# Side-chain changes in a minibinder against a DM2 domain-containing protein

The binding site on this DM2 domain-containing protein from Pseudomonadota poses a problem of mixed chemistry. Its helices display aromatic and aliphatic side chains among lysines, arginines and other polar groups, so a binder has to cover nonpolar surface while leaving nearby charges with a partner or with access to water.

Target sequence: MSRSREERGEEETRKAEAKVKKTGKPAGGARGGITAPVQPSEDLASIVGSDRLPRSEVVKKVWDYIKKNDLQNPKDRREILADDNLRKVFGTKKVTMFEMNKHLSRHLAA

Starting design, a helical minibinder of 69 residues: NPSPAARRAERDFRREMRRFFAVLFPRNAGRMERRVMRALRARGVDVSKPEAWTAMMDALKEVLEEEAQ

Predicted starting complex, target first:
């Protein structure tokens, strides 16, 4: 009964495709550069929006969110104290800045 | 003139920053680290202080804006 290989995951993109709007493809001439658009997960979208955007924009928007909501630990500003929205992305309450990109990466799809 | 503690702090800071950049920007991490470090040095940021990481994220935001052109 527990033998599941998540067999339906490979057709996931078809559903997203039905809802895709034009996210405007900015200059993607850079070779695998930081401007290539990616799709945020639903959880990350509550912070950066649901449209495809470059990883550079994801980092900028998450940082702006952290500052706007005053989420840095005042006793150690390298530590982020996740609110409810960021907990869905980080999976935990406290994350250092060094670790935050690992969590973001899991919520982005090329 | 920098103290030994100051040199260790910069070395550790650069290592952490490079690791941080490489997660999302593996092909560009070295260039981004050098550009951000240049900006931090030009502003006289003391990397041993907690404010350095806030300043780093602000400088990174500027570097990313330049690269998006």
């Amino acid at each position: 009964m527990s033998r599941s290989r998540e067999e339906r995951g490979e057709e996931e993109t078809r559903k997203a495709e039905a809802k895709v709007k034009k996210t405007g493809k900015p200059a993607g001439g850079a070779r695998g550069g930081i401007t290539a658009p990616v799709q945020p997960s639903e959880d990350l979208a509550s912070i950066v929006g649901s449209d495809r955007l470059p990883r550079s924009e994801v980092v900028k928007k998450v940082w702006d969110y952290i500052k706007k909501n005053d989420l840095q630990n005042p006793k150690d500003r390298r530590e982020i104290l996740a609110d409810d929205n960021l907990r869905k992305v980080f999976g935990t309450k406290k994350v250092t800045m060094f670790e935050m990109n690992k969590h973001l990466s899991r919520h982005l799809a090329a | 003139n920098p103290s030994p503690a100051a040199r260790r702090a910069e070395r550790d800071f650069r290592r952490e920053m490079r690791r941080f950049f490489a997660v999302l920007f593996p092909r560009n991490a070295g260039r981004m680290e050098r550009r951000v470090m240049r900006a931090l040095r030009a502003r006289g940021v003391d990397v041993s202080k907690p404010e350095a990481w806030t300043a780093m994220m602000d400088a990174l935001k500027e570097v990313l804006e330049e690269e998006a052109q």

All structures and outcomes described here were computed, and none was measured in an experiment. Each variant was compared with the running best, initially the starting design.

## 1. F20M

The F20M variant, altered in the binder's first helix, was predicted to bind more weakly. The phenylalanine had rested against target M97, F98, M100 and N101, with a backbone hydrogen bond to N101. Methionine kept only the packing with F98 and N101, and binder V23, L24 and F25 also lost contacts, despite some gains elsewhere. The flexible chain probably filled this patch less well than the ring, and the starting design was retained.

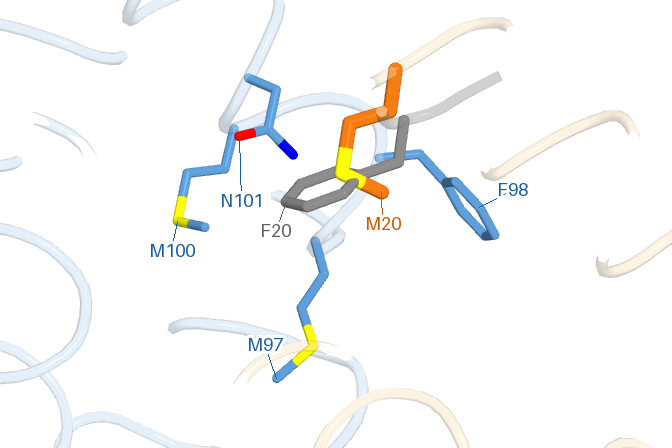
F20M with target M97, F98, M100 and N101, showing the old side chain in gray, the new one in orange and the target residues in blue. In every panel, a dashed line is a polar contact in that particular model; the text follows the consensus of the predictions, so the two can differ.

## 2. V23I and L64M

With V23I and L64M together, the design was predicted to bind far more weakly, and neither change was kept. Binder V23 in the first helix had touched target N101 and K102, while binder L64 in the third lay against target S56, V59 and K60. The variant could not be placed reliably on the target. Either the bulkier isoleucine or the longer methionine may have disturbed a close fit, but their effects could not be separated.

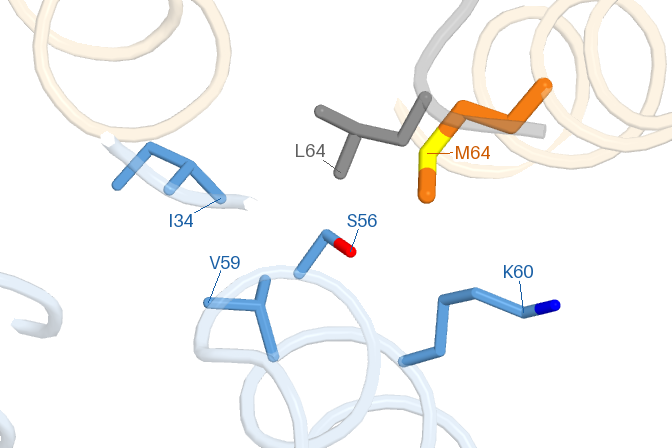
L64M beside target I34, S56, V59 and K60.

## 3. E65T

The third-helix change E65T gave a variant that was predicted to bind more tightly. Glutamate had leaned against target K60 without forming a salt bridge, whereas threonine made a hydrogen bond to it. A short polar side chain with a defined bond may have suited this lysine better, even though binder E16 and M57 lost contact with target F98 and M97, respectively. This variant became the running best.

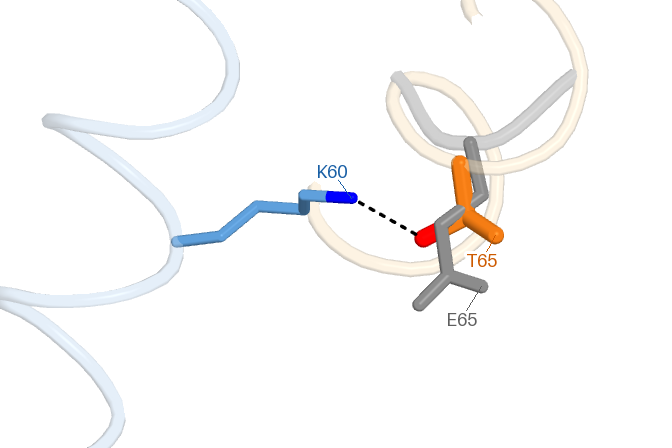
E65T next to target K60.

## 4. V23N and R27L

Combining V23N with R27L produced a design predicted to bind far more weakly, and the pair was dropped. Like valine, asparagine at binder position 23 met target N101 and K102. Binder R27, in the loop after the first helix, had grazed target G29, A30 and G32, while leucine found no lasting partner. Binder L24 also lost contact with target L104, and binder K61 with target D64. Partly burying an amide or exposing a leucine could each have been costly, but neither was tested alone.

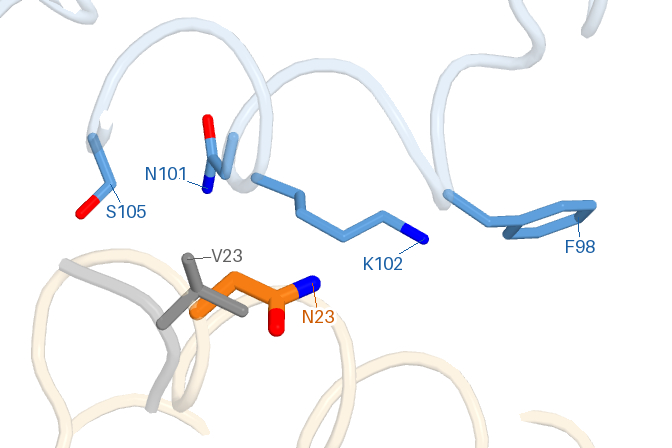
V23N among target F98, N101, K102 and S105.

## 5. F21I

After the first-helix change F21I, the design was predicted to bind more tightly. Phenylalanine had made no consistent contact with the target, and isoleucine only brushed target N101, so the direct contacts explained little. Elsewhere, binder M32 came against target I34 and binder P50 against target R78, suggesting a shift in how the helices were seated. F21I was carried forward with E65T.

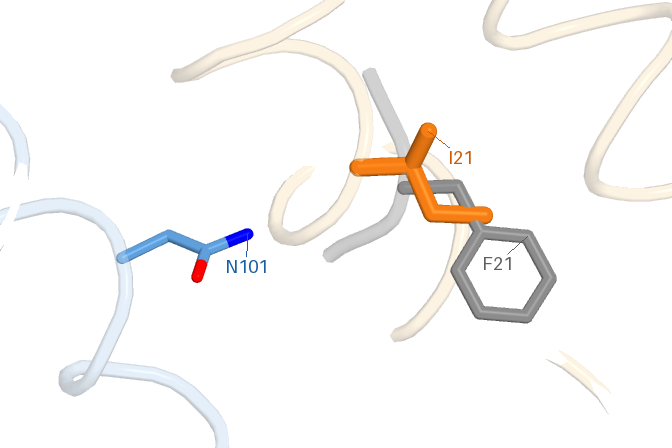
F21I near target N101.

## 6. N28E

N28E left predicted binding about the same. Both asparagine and glutamate at this binder loop position made only glancing contact with target I34. The added negative charge found no partner, consistent with a position at the rim of the interface, and the running best kept N28.

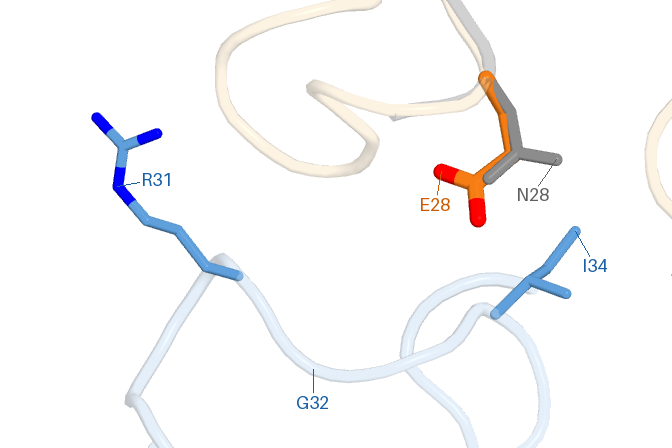
N28E with target R31, G32 and I34.

## 7. F20N

The variant carrying F20N was predicted to bind more weakly. Asparagine preserved the contact with target F98 and the backbone hydrogen bond to target N101, and added a side-chain hydrogen bond to N101. However, it gave up the ring's packing against target M97, M100 and N101. The new polar bond apparently did not repay the loss of nonpolar coverage, and the change was not adopted.

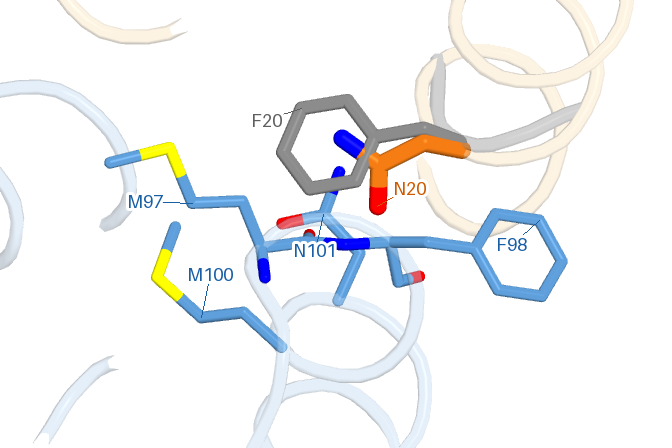
F20N facing target M97, F98, M100 and N101.

## 8. K61Y

With K61Y in the third helix, predicted binding was essentially unchanged. Lysine had lain along target K60 and formed a salt bridge with target D64, but it also sat near the like charge of target K67. Tyrosine contacted K60 and D64 and hydrogen-bonded to the latter. The lost salt bridge may have been balanced by the new bond and the relief of repulsion. Binder K61 stayed.

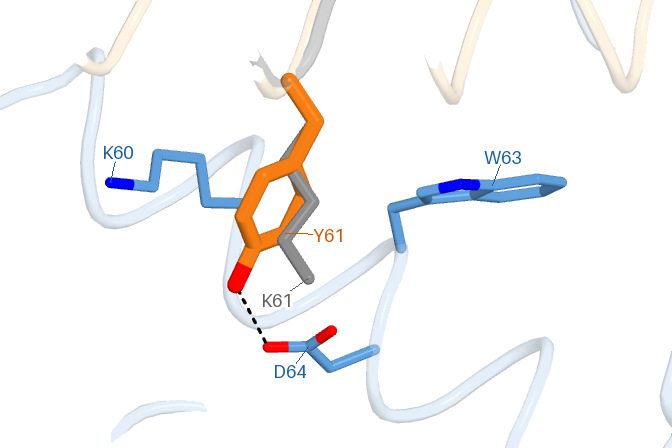
K61Y with target K60, W63 and D64, the old binder superimposed on the new pose.

## 9. L64I

L64I yielded a design that was predicted to bind more weakly. Isoleucine reached the same target residues as leucine, S56, V59 and K60, although binder M32 lost its contact with target I34. Because these isomers share size and nonpolar character, shape was the likelier cause: branching next to the backbone may have fitted the site or the helix less well. Leucine was retained.

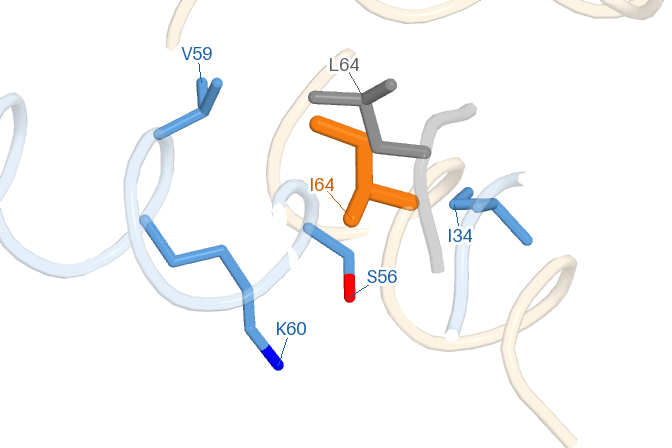
L64I alongside target I34, S56, V59 and K60.

## 10. L64E

At the same position, the L64E variant was predicted to bind far more weakly and was set aside. No dependable model of its complex emerged, so the new contacts were unknown. Leucine had covered target V59 and its neighbors S56 and K60, and a carboxylate there would presumably have paid heavily for shedding water, even with a lysine nearby.

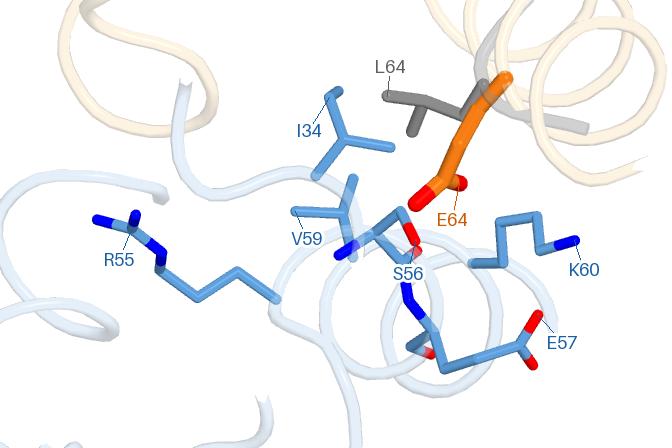
L64E with target I34, R55, S56, E57, V59 and K60, the variant superimposed on the earlier design's pose.

## 11. D58M

When the third helix carried D58M, the design was predicted to bind more weakly. Aspartate had formed a hydrogen bond with target W63 and a salt bridge with target K67. Methionine lay against both residues but made neither bond, and binder P50 lost contact with target R78. This part of the site appeared to favor matched polar groups over extra nonpolar surface, and D58 remained in the binder.

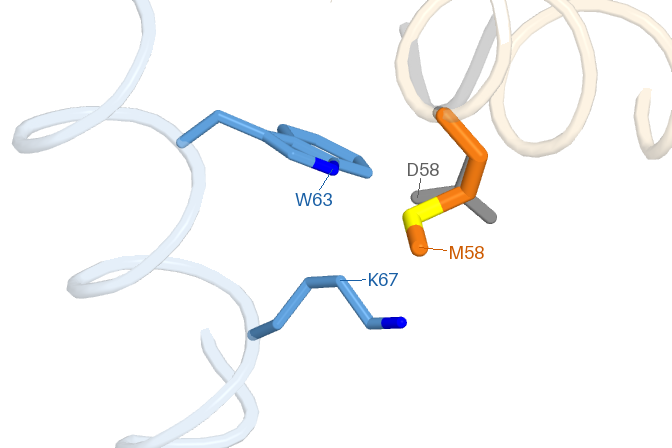
D58M beside target W63 and K67.

## 12. L24E

The L24E variant, altered at the end of the first helix, was predicted to bind far more weakly. Leucine had nestled against target N101 and S105 while its backbone hydrogen-bonded to target R55. With glutamate, the binder had no trustworthy placement. Forcing a charge into a closely packed spot was a plausible cause, despite the polar neighbors, and the change was discarded.

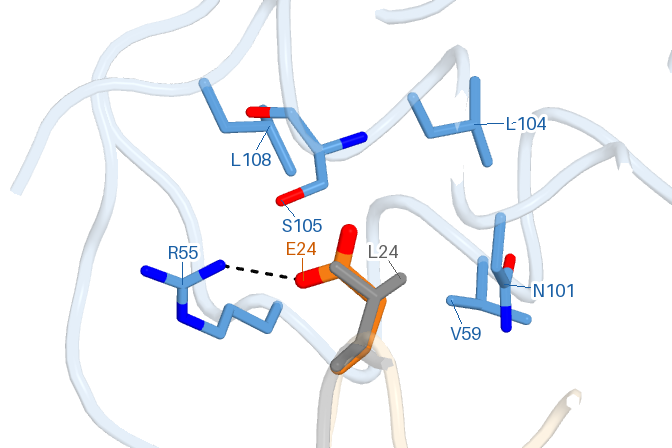
L24E among target R55, V59, N101, L104, S105 and L108.

## 13. F25Y and R27P

The paired loop changes F25Y and R27P gave a design predicted to bind far more weakly. Binder F25 had contacted target I34, R55, S56 and V59. Tyrosine lost V59 but gained hydrogen bonds to the backbone of R55 and S56, and proline at binder position 27 lost the arginine's faint contact with target G32. The hydroxyl may have displaced the ring, or proline may have strained the loop. The cause remained unresolved, and neither change was kept.

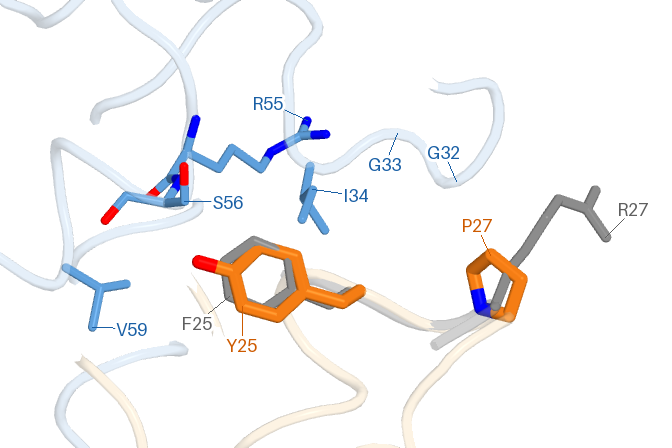
F25Y and R27P with target G32, G33, I34, R55, S56 and V59.

## 14. F20M and E67M

With F20M and E67M together, the design was predicted to bind more tightly. Binder M20 lacked the ring's contact with target M100 but held M97, F98 and N101, including the backbone hydrogen bond. In the third helix, binder E67 had only skimmed target I34, whereas M67 settled against it and made a backbone hydrogen bond to target R31.

The surrounding contacts shifted too. Binder E16 formed a salt bridge with target R78 as binder P50 left it, and binder R19 and V23 met target F98 as binder W53 left it. Binder K61 was also no longer close to the like charge of target K67.

F20M alone had weakened predicted binding in the starting design, which made better coverage of target I34 an attractive explanation. However, the background now included E65T and F21I, and E67M was never tested alone, so the gain could be assigned only to the pair. Both changes entered the running best.

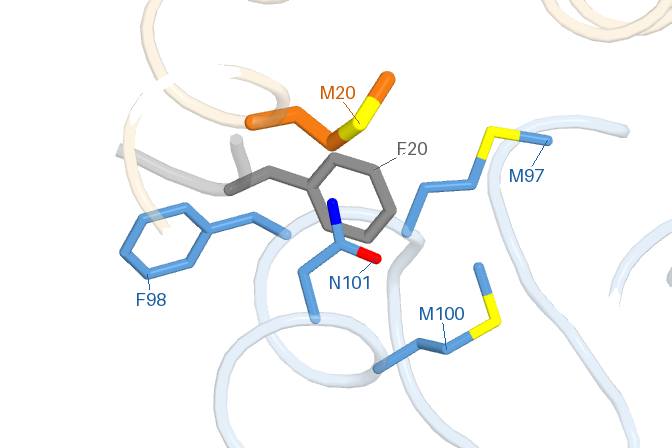
F20M against target M97, F98, M100 and N101.

## 15. N28F

The N28F variant was predicted to bind about as tightly as the running best. Binder N28 by now rested against target I34, and phenylalanine extended that contact to target G33, while binder Q69 lost a backbone hydrogen bond to target R31. As with N28E, the position seemed tolerant of very different chemistry, and asparagine was kept.

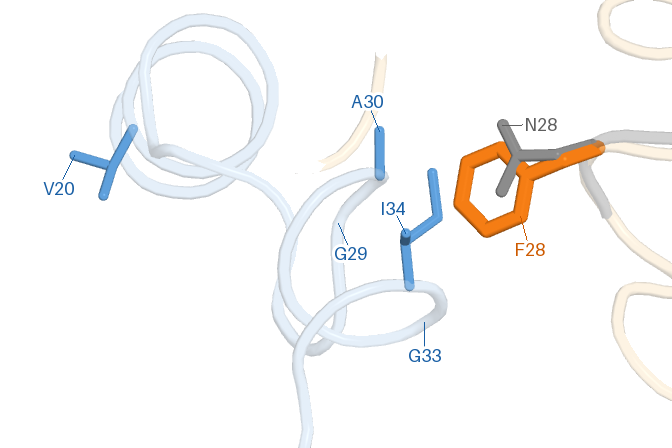
N28F near target V20, G29, A30, G33 and I34.

## 16. E16H and R34K

Together, E16H and R34K made no appreciable difference to predicted binding. In the first helix, histidine replaced the glutamate's salt bridge to target R78 with a marginal contact. In the second, neither arginine nor lysine at binder position 34 engaged the target consistently. The salt bridge may have contributed little, although compensation between the changes could not be excluded. Neither was carried forward.

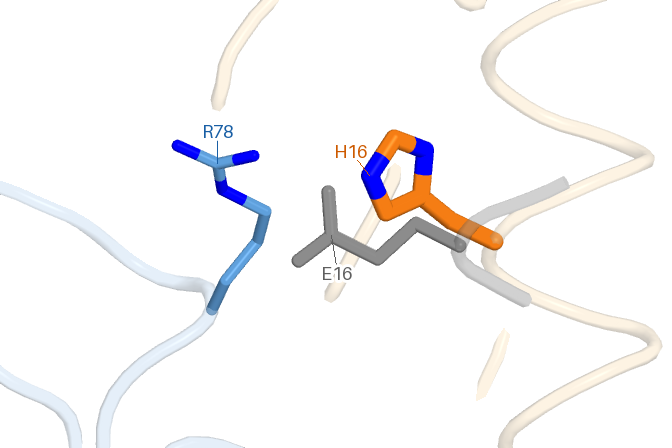
E16H next to target R78.

## 17. R19E

The first-helix change R19E produced a variant predicted to bind more weakly. Arginine had lain against target F98, whereas glutamate made no persistent target contact, and binder Q69 lost its backbone hydrogen bond to target R31. Arginine's long chain and flat, positive head generally suit an aromatic ring better than a carboxylate does, which may explain the difference. Binder R19 was retained.

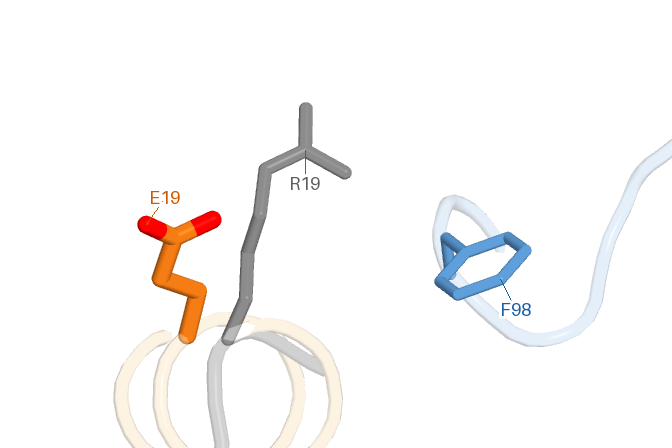
R19E beside target F98.

## What the target wants from a binder

The best design overall carried F20M, F21I, E65T and E67M. It was predicted to bind far more tightly than the starting design, and its interface was modelled with confidence.

Final sequence: NPSPAARRAERDFRREMRRMIAVLFPRNAGRMERRVMRALRARGVDVSKPEAWTAMMDALKEVLTEMAQ

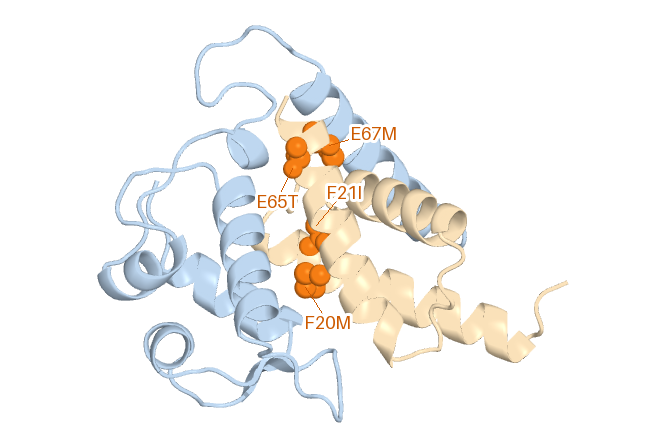
The whole final complex, with the target in pale blue, the binder in pale orange and the side chains that differ from the start as orange spheres.

The predictions favored nonpolar side chains across the heart of the interface. Binder positions 20, 23 and 24 covered the target surface around M97, F98, N101 and S105, while binder F25, L64 and M67 covered the region of target I34, S56 and V59. Position 20 suited a large nonpolar residue, either phenylalanine or, in the company of the other retained changes, methionine. Leucine was preferred at 24 and 64, and isoleucine over phenylalanine at 21. Binder W53, T54 and M57 also contacted the target but were never varied.

Among the polar positions, the models favored aspartate at binder position 58 for target W63 and K67, threonine at 65 for target K60, and arginine at 19 for target F98. Binder positions 28 and 61 tolerated the alternatives tried, as did 16 and 34 when changed together.

The predictions argued against glutamate at binder positions 19, 24 and 64, asparagine at 20, isoleucine at 64 and methionine at 58. They also strongly disfavored V23I with L64M, V23N with R27L, and F25Y with R27P, although these were judged only as pairs.